# Designing a nanobody against an ArsR-family regulator

The target is an ArsR-family DNA-binding transcriptional regulator from Rhodobacterales.

Target sequence: MTTRIDTAPEDTETDAVFAALAHTSRRRMLDHVRDTPGITVGALAAKFDTSRITVLNHLSVLTDAGLILSEKDGRTRKLFLNAAPMHAIQRRWIDAYGAYWAEQTLTLKDLAEAAFYSSNKDQTS

Starting nanobody, numbered sequentially along the chain: QVQLVESGGGVVQTGDSLMLSCTVSGHDFDDYRLGWFRQTPRKQREFVAAITSVLGRTIYGNSVKGRFTVSRDNAKNMVYLRMNSLKPEDTAVYFCAVIFGVGYDFDENDPEYYWGQGTQVTVSS

Co-folded model of the target and the binder:
């Protein structure tokens, strides 16, 4: 039986997010945009020791991955963090792992409590 | 310092297909948005097609949608424009570009883009 190789649309978008995050400068740009919603491209570029064109190119990558939204205001663009792609990652893996670990912790708690009560019963005899 | 060199232009007949190629120098090709624009002597430069860096999403001008296909080969630092069902109205100088910016409003005259020198496509009746 041939294994079907199929990439769901959300996996393709998720790959884009991880590719965009795989760069130190792009992660720092996201941090600045998070901390200063509406920061302009010029103000953001001033925070880095590289050319404006390099910053613009990184911002293009982040925008194409859906991590940054822009709003045109006259001749400038204001930048905003788009949390939706990161929220989807959080829901898929982090929240699901939390539920999984909560289930395992409850099982261990139940076993520990059963052992404790059995030990106490033995001591009252 | 980035150089773009178009090739593949020529004279063809109505209904023919043609493929343009563009070689882009430098180490950052994989991160670039790339596009094709065209210009006739009596009209302003017109957006033809673009391809994003991260997902390879394609965007087309209305006059070429369904007939033209943009693609990229990151291993060769090349971007392509396959033109099918060519019409005399497609006659123009075609320019390859590295597109900078955070929006999808591809400015045909942006001086911050890296522009190629152009290649002539002529479609005969």
């Amino acid at each position: 039986m041939t294994t079907r190789i199929d990439t769901a649309p959300e996996d393709t978008e998720t790959d884009a997010v991880f590719a965009a995050l795989a760069h130190t400068s792009r992660r720092r740009m996201l941090d600045h945009v998070r901390d200063t919603p509406g920061i302009t491209v010029g103000a953001l570029a001033a925070k880095f020791d590289t050319s404006r064109i390099t910053v613009l190119n990184h911002l293009s990558v982040l925008t194409d991955a859906g991590l940054i939204l822009s709003e045109k205001d006259g001749r400038t663009r204001k930048l905003f963090l788009n949390a939706a792609p990161m929220h989807a990652i959080q829901r898929r893996w982090i929240d699901a792992y939390g539920a999984y670990w909560a289930e395992q912790t409850l099982t261990l708690k139940d076993l520990a409590e059963a052992a404790f009560y059995s030990s106490n019963k033995d001591q009252t005899s | 310092q980035v150089q773009l060199v178009e090739s593949g232009g020529g004279v063809v007949q109505t209904g023919d297909s043609l493929m343009l190629s563009c070689t882009v120098s430098g180490h950052d090709f994989d991160d670039y948005r790339l596009g094709w624009f065209r210009q006739t002597p009596r009209k302003q430069r017109e957006f033809v097609a673009a391809i994003t860096s991260v997902l390879g999403r394609t965007i087309y001008g209305n006059s070429v949608k369904g007939r033209f296909t943009v693609s990229r080969d990151n291993a060769k630092n090349m971007v392509y424009l396959r033109m099918n069902s060519l019409k005399p109205e497609d006659t123009a100088v075609y320019f390859c570009a590295v597109i900078f910016g955070v929006g999808y409003d591809f400015d045909e005259n942006d001086p911050e883009y890296y522009w190629g020198q152009g290649t002539q496509v002529t479609v005969s009746s």

Every structure and effect on binding described here comes from computation, not experiment.

## Gly101→Lys

Is Gly101→Lys in CDR3 likely to make the binder stickier?

Result: No, predicted binding is about unchanged, and the parent sequence stays. Glycine grazes target Leu56 and Ser60. Lysine sits near the target's similarly charged Lys72 and Arg77, with no evident net cost.

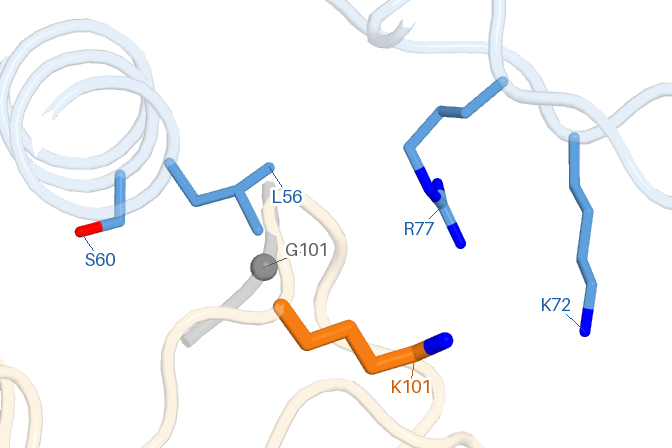
Gly101→Lys near target Leu56, Ser60, Lys72 and Arg77, with the old residue gray, the new orange and the target blue. These views use one predicted model apiece and draw its polar contacts as dashes; the text follows the consensus of the predictions, so the two can differ.

## Val102→Tyr

How does the CDR3 candidate Val102→Tyr fare against the parent sequence?

Result: It is predicted to fare far worse. Valine nestles against target Leu59, Ser70, Arg77 and Leu79. The tyrosine candidate cannot be placed reliably, perhaps because the ring is too bulky.

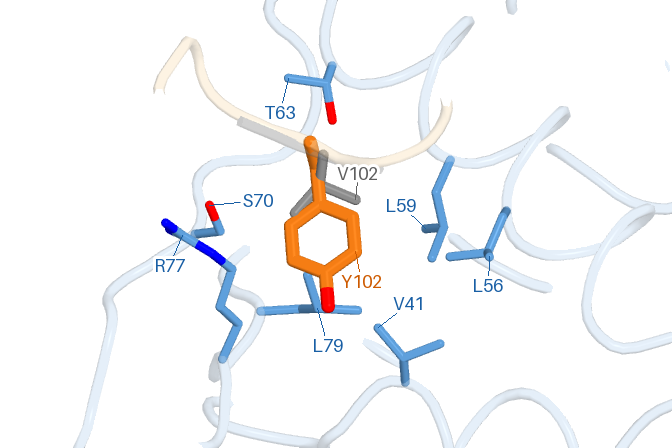
Val102→Tyr among target Leu59, Ser70, Arg77 and Leu79.

## Gly103→Ser

If the parent sequence acquires Gly103→Ser in CDR3, which way does binding move?

Result: Upward, the model predicts, and the change is kept. Both residues brush target Ser70 and Arg77, and serine also skims Thr63. Binder Val102 gains contact with target Val41 and a backbone hydrogen bond to Ser70, although binder Asp105 loses its salt bridge to target Lys72. Serine, less flexible than glycine, may steady the loop.

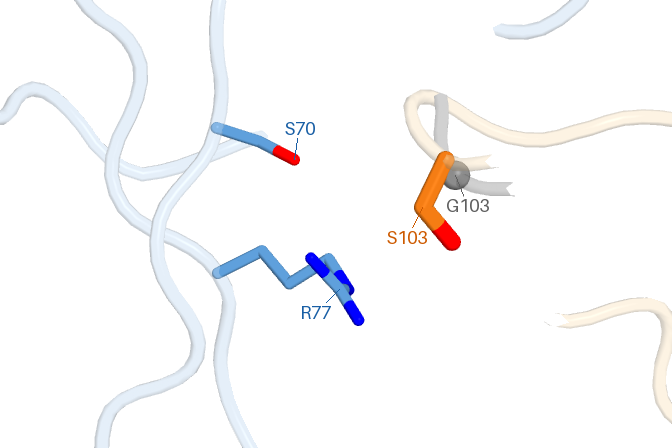
Gly103→Ser beside target Ser70 and Arg77.

## Val102→Met

What happens to binding with Val102→Met?

Result: Predicted binding falls sharply. Methionine keeps some of valine's contacts but loses target Val41, Leu79 and the backbone hydrogen bond to Ser70. The longer side chain may displace the loop, and new salt bridges elsewhere do not compensate.

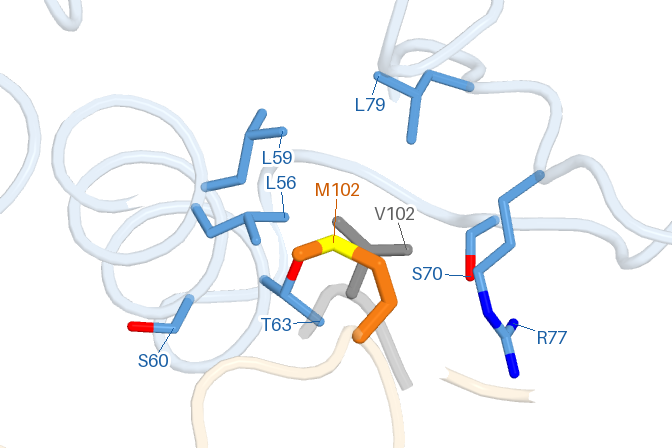
Val102→Met among target Leu59, Ser70, Arg77 and Leu79.

## Tyr114→Asn

Is Tyr114→Asn in CDR3 likely to tighten binding?

Result: No, binding is expected to weaken. Tyrosine rests against target Ile53, whereas the small, polar asparagine finds no lasting partner, probably leaving that hydrophobic surface less covered.

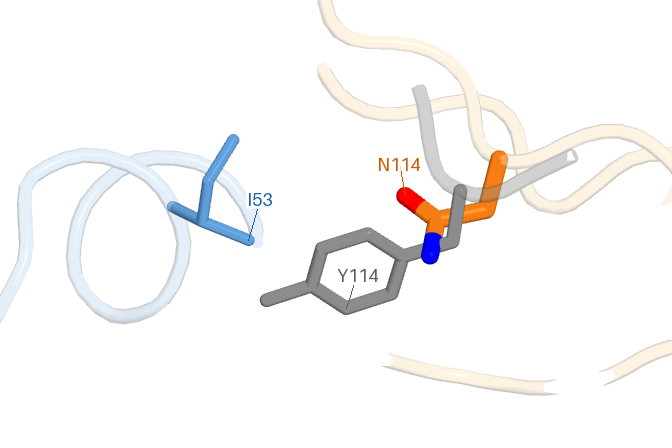
Tyr114→Asn beside target Ile53.

## Leu55→Gly/Val102→Ala

How does Leu55→Gly/Val102→Ala compare with the parent sequence?

Result: It fares better in the prediction, and both changes carry forward. In CDR2, leucine lies against target Thr12 and Ala16, while glycine only grazes Thr12. Alanine gives up valine's packing but retains the backbone hydrogen bond to target Ser70. These losses do not explain the gain, and neither change can be credited alone.

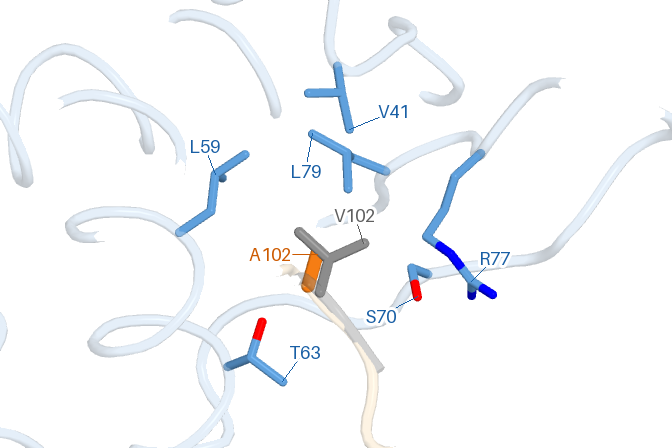
Val102→Ala among target Val41, Leu59, Ser70 and Leu79.

## Gly55→Lys/Tyr104→Gln

Which way does binding move if the parent sequence takes Gly55→Lys/Tyr104→Gln?

Result: Steeply downward, by prediction. Lysine merely trades a light touch on target Thr12 for one on Ala16. In CDR3, glutamine skims target Thr63 and loses tyrosine's hydrogen bond to Asp64. Its shorter reach may be responsible, though the changes are not tested separately.

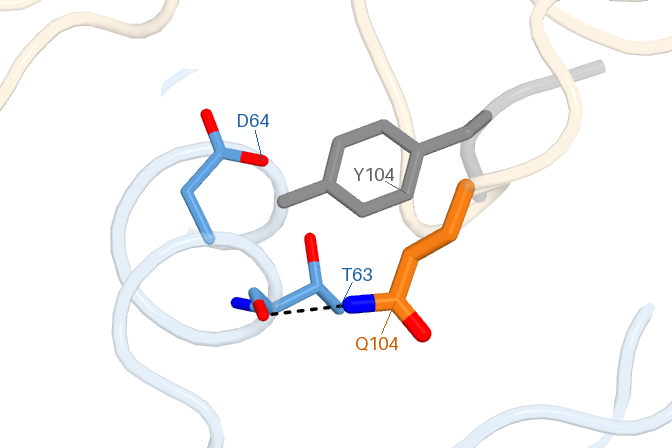
Tyr104→Gln near target Thr63 and Asp64.

## Phe100→Leu/Tyr104→Arg

What happens to binding with Phe100→Leu/Tyr104→Arg in CDR3?

Result: Computed binding drops greatly. Leucine keeps phenylalanine's contacts with target Ile53 and Leu56 but not Asn57. Arginine leans on target Thr63 without replacing the bond to Asp64, despite its complementary charge. This again suggests, without isolating it, that binder Tyr104 matters.

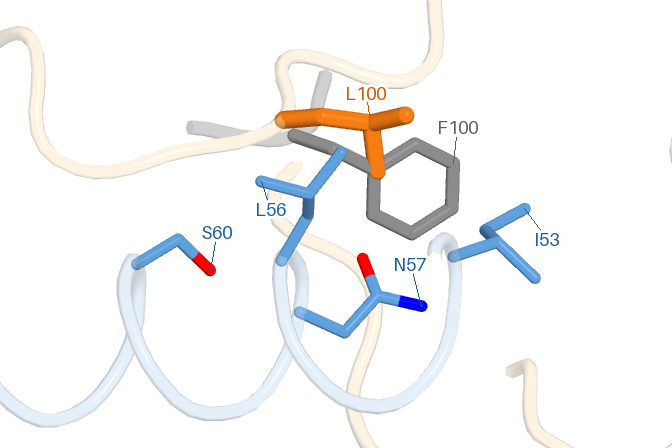
Phe100→Leu beside target Ile53, Leu56 and Asn57.

## Phe100→Pro/Glu112→Asp

Is Phe100→Pro/Glu112→Asp in CDR3 likely to make the binder stickier?

Result: Yes, it is predicted to be stickier and becomes the parent sequence. Proline preserves packing with target Ile53, Leu56 and Asn57. Aspartate keeps the salt bridge to target Arg52 and adds contact with Leu56, whose backbone now hydrogen-bonds to that of binder Gly101. A stiffer loop and a shorter acid may together allow a closer fit.

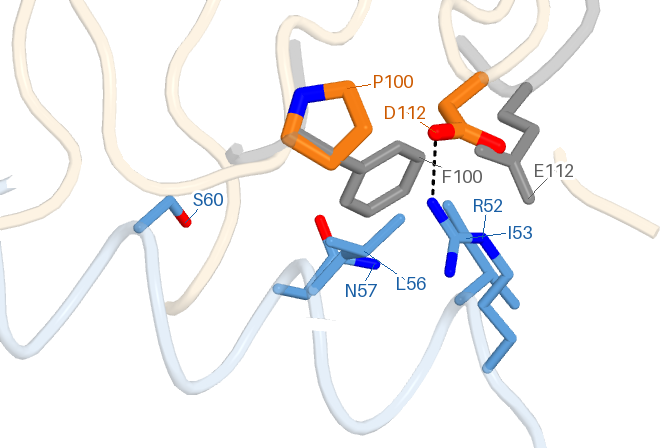
Phe100→Pro/Glu112→Asp near target Arg52, Ile53, Leu56 and Asn57.

## Gly101→His/Ser103→Pro

How does the Gly101→His/Ser103→Pro candidate fare?

Result: Far worse, according to the model. Histidine exchanges glycine's backbone bond to target Leu56 for packing and a hydrogen bond with Arg77, while proline loses serine's contact with that arginine. The binder shifts, and its Ser53 stops bonding to target Asp64. Either change could distort the loop.

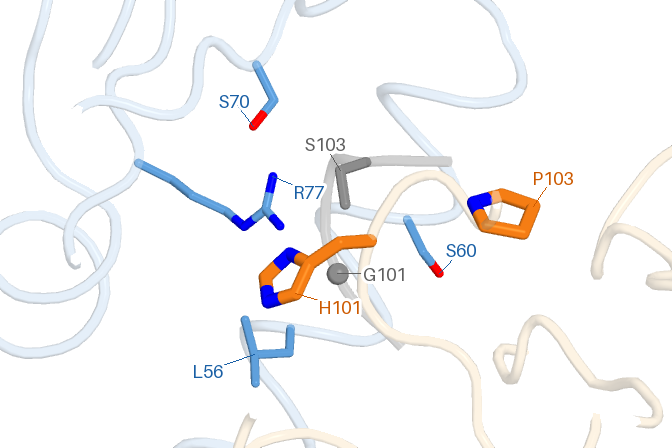
Gly101→His/Ser103→Pro near target Leu56, Ser60, Ser70 and Arg77.

## Val54→Ile/Asp112→Tyr

If the parent sequence acquires Val54→Ile/Asp112→Tyr, where does binding go?

Result: Far downward, the prediction says. In CDR2, valine fits against target Ala16, Val61, Asp64 and Ala65, while binder Asp112 pairs with target Arg52. No dependable arrangement emerges for the candidate, so crowding and lost charge pairing are only possible explanations.

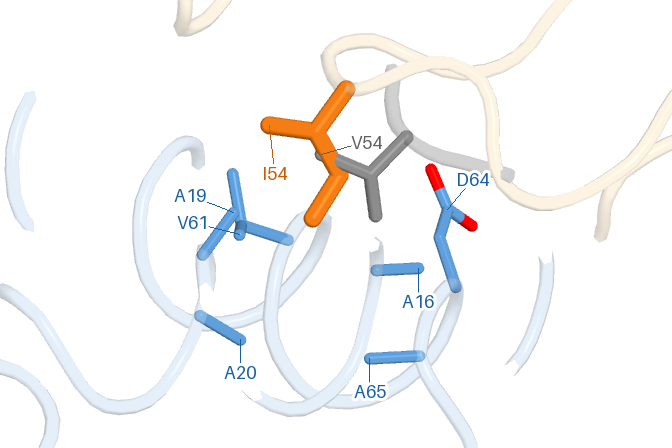
Val54→Ile among target Ala16, Val61, Asp64 and Ala65.

## Arg33→Ser/Ser103→Asp

What does Arg33→Ser/Ser103→Asp do to binding?

Result: Binding is expected to fall sharply. In CDR1, arginine touches target Ser60 and forms a salt bridge with Asp64, which neutral serine cannot do. Binder Ser103 rests on target Arg77. Aspartate might seem suited to that positive charge, but the candidate's placement is too uncertain to tell.

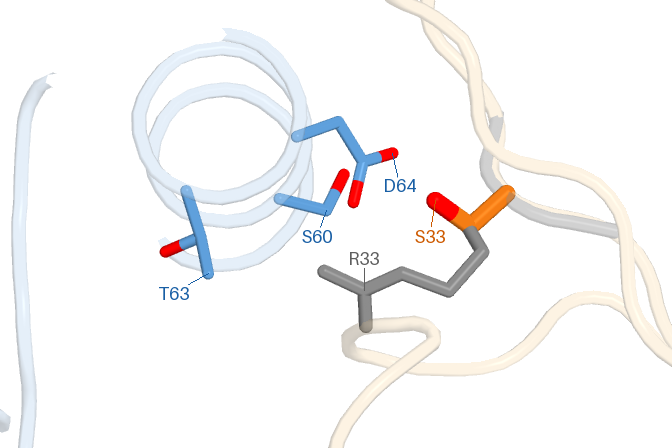
Arg33→Ser, overlaid on the parent's pose, near target Ser60, Thr63 and Asp64.

## Pro100→Arg

Is Pro100→Arg likely to strengthen binding?

Result: No, modelled binding weakens. Arginine keeps proline's packing partners and adds a hydrogen bond to target Asn57. However, binder Gly101 switches its backbone bond from target Leu56 to Ser60, and binder Tyr114 leaves target Ile53. The loop's overall fit may outweigh an extra bond.

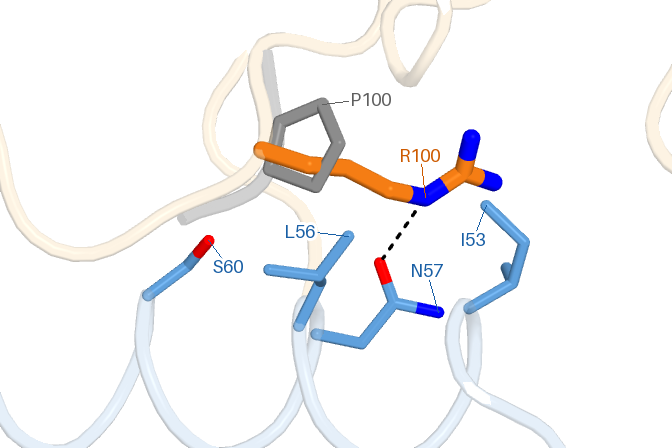
Pro100→Arg beside target Ile53, Leu56, Asn57 and Ser60.

## Ser53→Asn

How does Ser53→Asn in CDR2 compare with the parent sequence?

Result: It is predicted to fare worse. Serine hydrogen-bonds to target Asp64 through both backbone and side chain, whereas asparagine rests on Val61 instead. Binder Val54 gains target Ala19 but loses Val61, Asp64 and Ala65, suggesting that the larger residue nudges CDR2 aside.

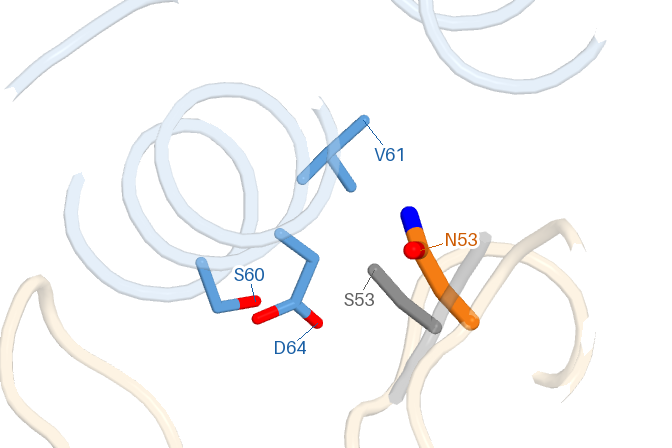
Ser53→Asn near target Ser60, Val61 and Asp64.

## Ala102→Met/Asp105→Asn

Which way does binding move with Ala102→Met/Asp105→Asn in CDR3?

Result: Downward, as computed. Methionine keeps the backbone bond to target Ser70 and adds packing with Val41, Leu59 and Arg77. Neutral asparagine loses the salt bridge to target Arg77, and binder Gly101 loses its bond to target Leu56. Lost charge, added bulk or both may be responsible.

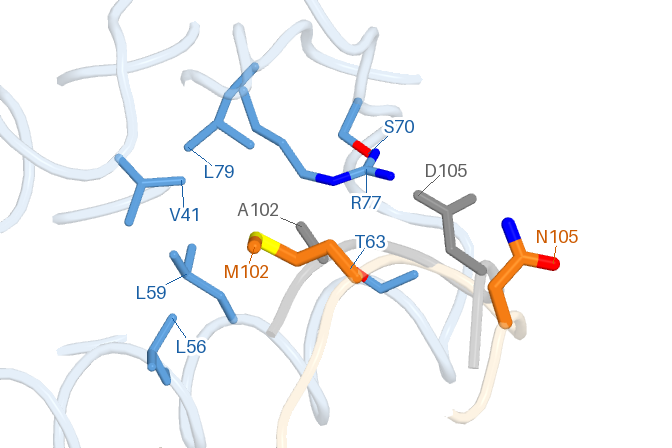
Ala102→Met/Asp105→Asn near target Val41, Leu59, Ser70 and Arg77.

## Asp31→Gln

What happens to binding with Asp31→Gln in CDR1?

Result: It is predicted to stay roughly put, so the parent sequence stands. Glutamine loses the salt bridge to target Arg26 but keeps the backbone bond to Ser60 and contact with Val61. That bridge appears to contribute little.

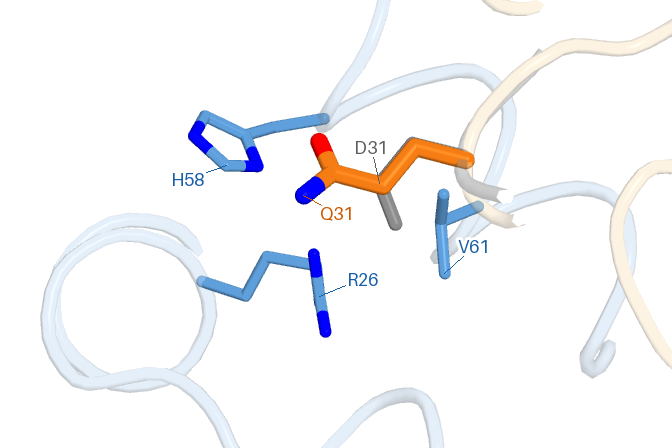
Asp31→Gln near target Arg26, His58 and Val61.

## What this target wants from a binder

The best design carries Leu55→Gly/Phe100→Pro/Val102→Ala/Gly103→Ser/Glu112→Asp and is predicted to bind far better than the starting nanobody.

Final sequence: QVQLVESGGGVVQTGDSLMLSCTVSGHDFDDYRLGWFRQTPRKQREFVAAITSVGGRTIYGNSVKGRFTVSRDNAKNMVYLRMNSLKPEDTAVYFCAVIPGASYDFDENDPDYYWGQGTQVTVSS

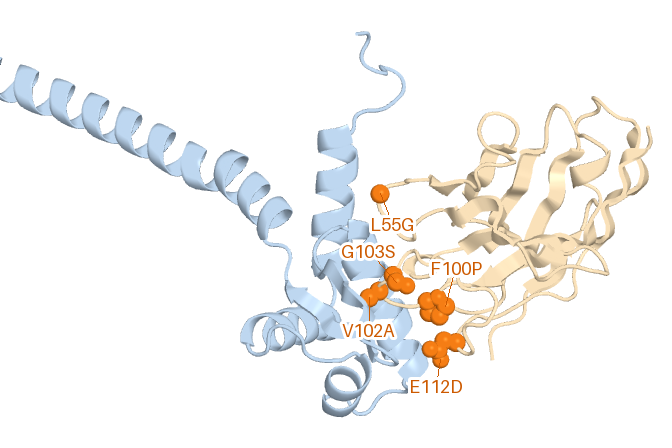
The final complex, with the target pale blue, the binder pale orange and side chains that differ from the start as orange spheres.

The predictions favor surrounding target Asp64 with polar partners from the binder: positive Arg33 and hydroxyl-bearing Ser53 and Tyr104, with compact, hydrophobic Val54 alongside. They also favor acids at binder positions 105 and 112, facing target Arg77 and Arg52 respectively, and the ring of binder Tyr114 against target Ile53.

In CDR3, they favor the compact run Pro100, Gly101, Ala102 and Ser103, whose backbone bonds to target Leu56 and Ser70. They disfavor bulk at binder position 102, arginine at 100 and asparagine at 53 or 114. Removing the partners of target Asp64, Arg52 or Arg77 also looks costly, although much of that evidence comes from paired changes.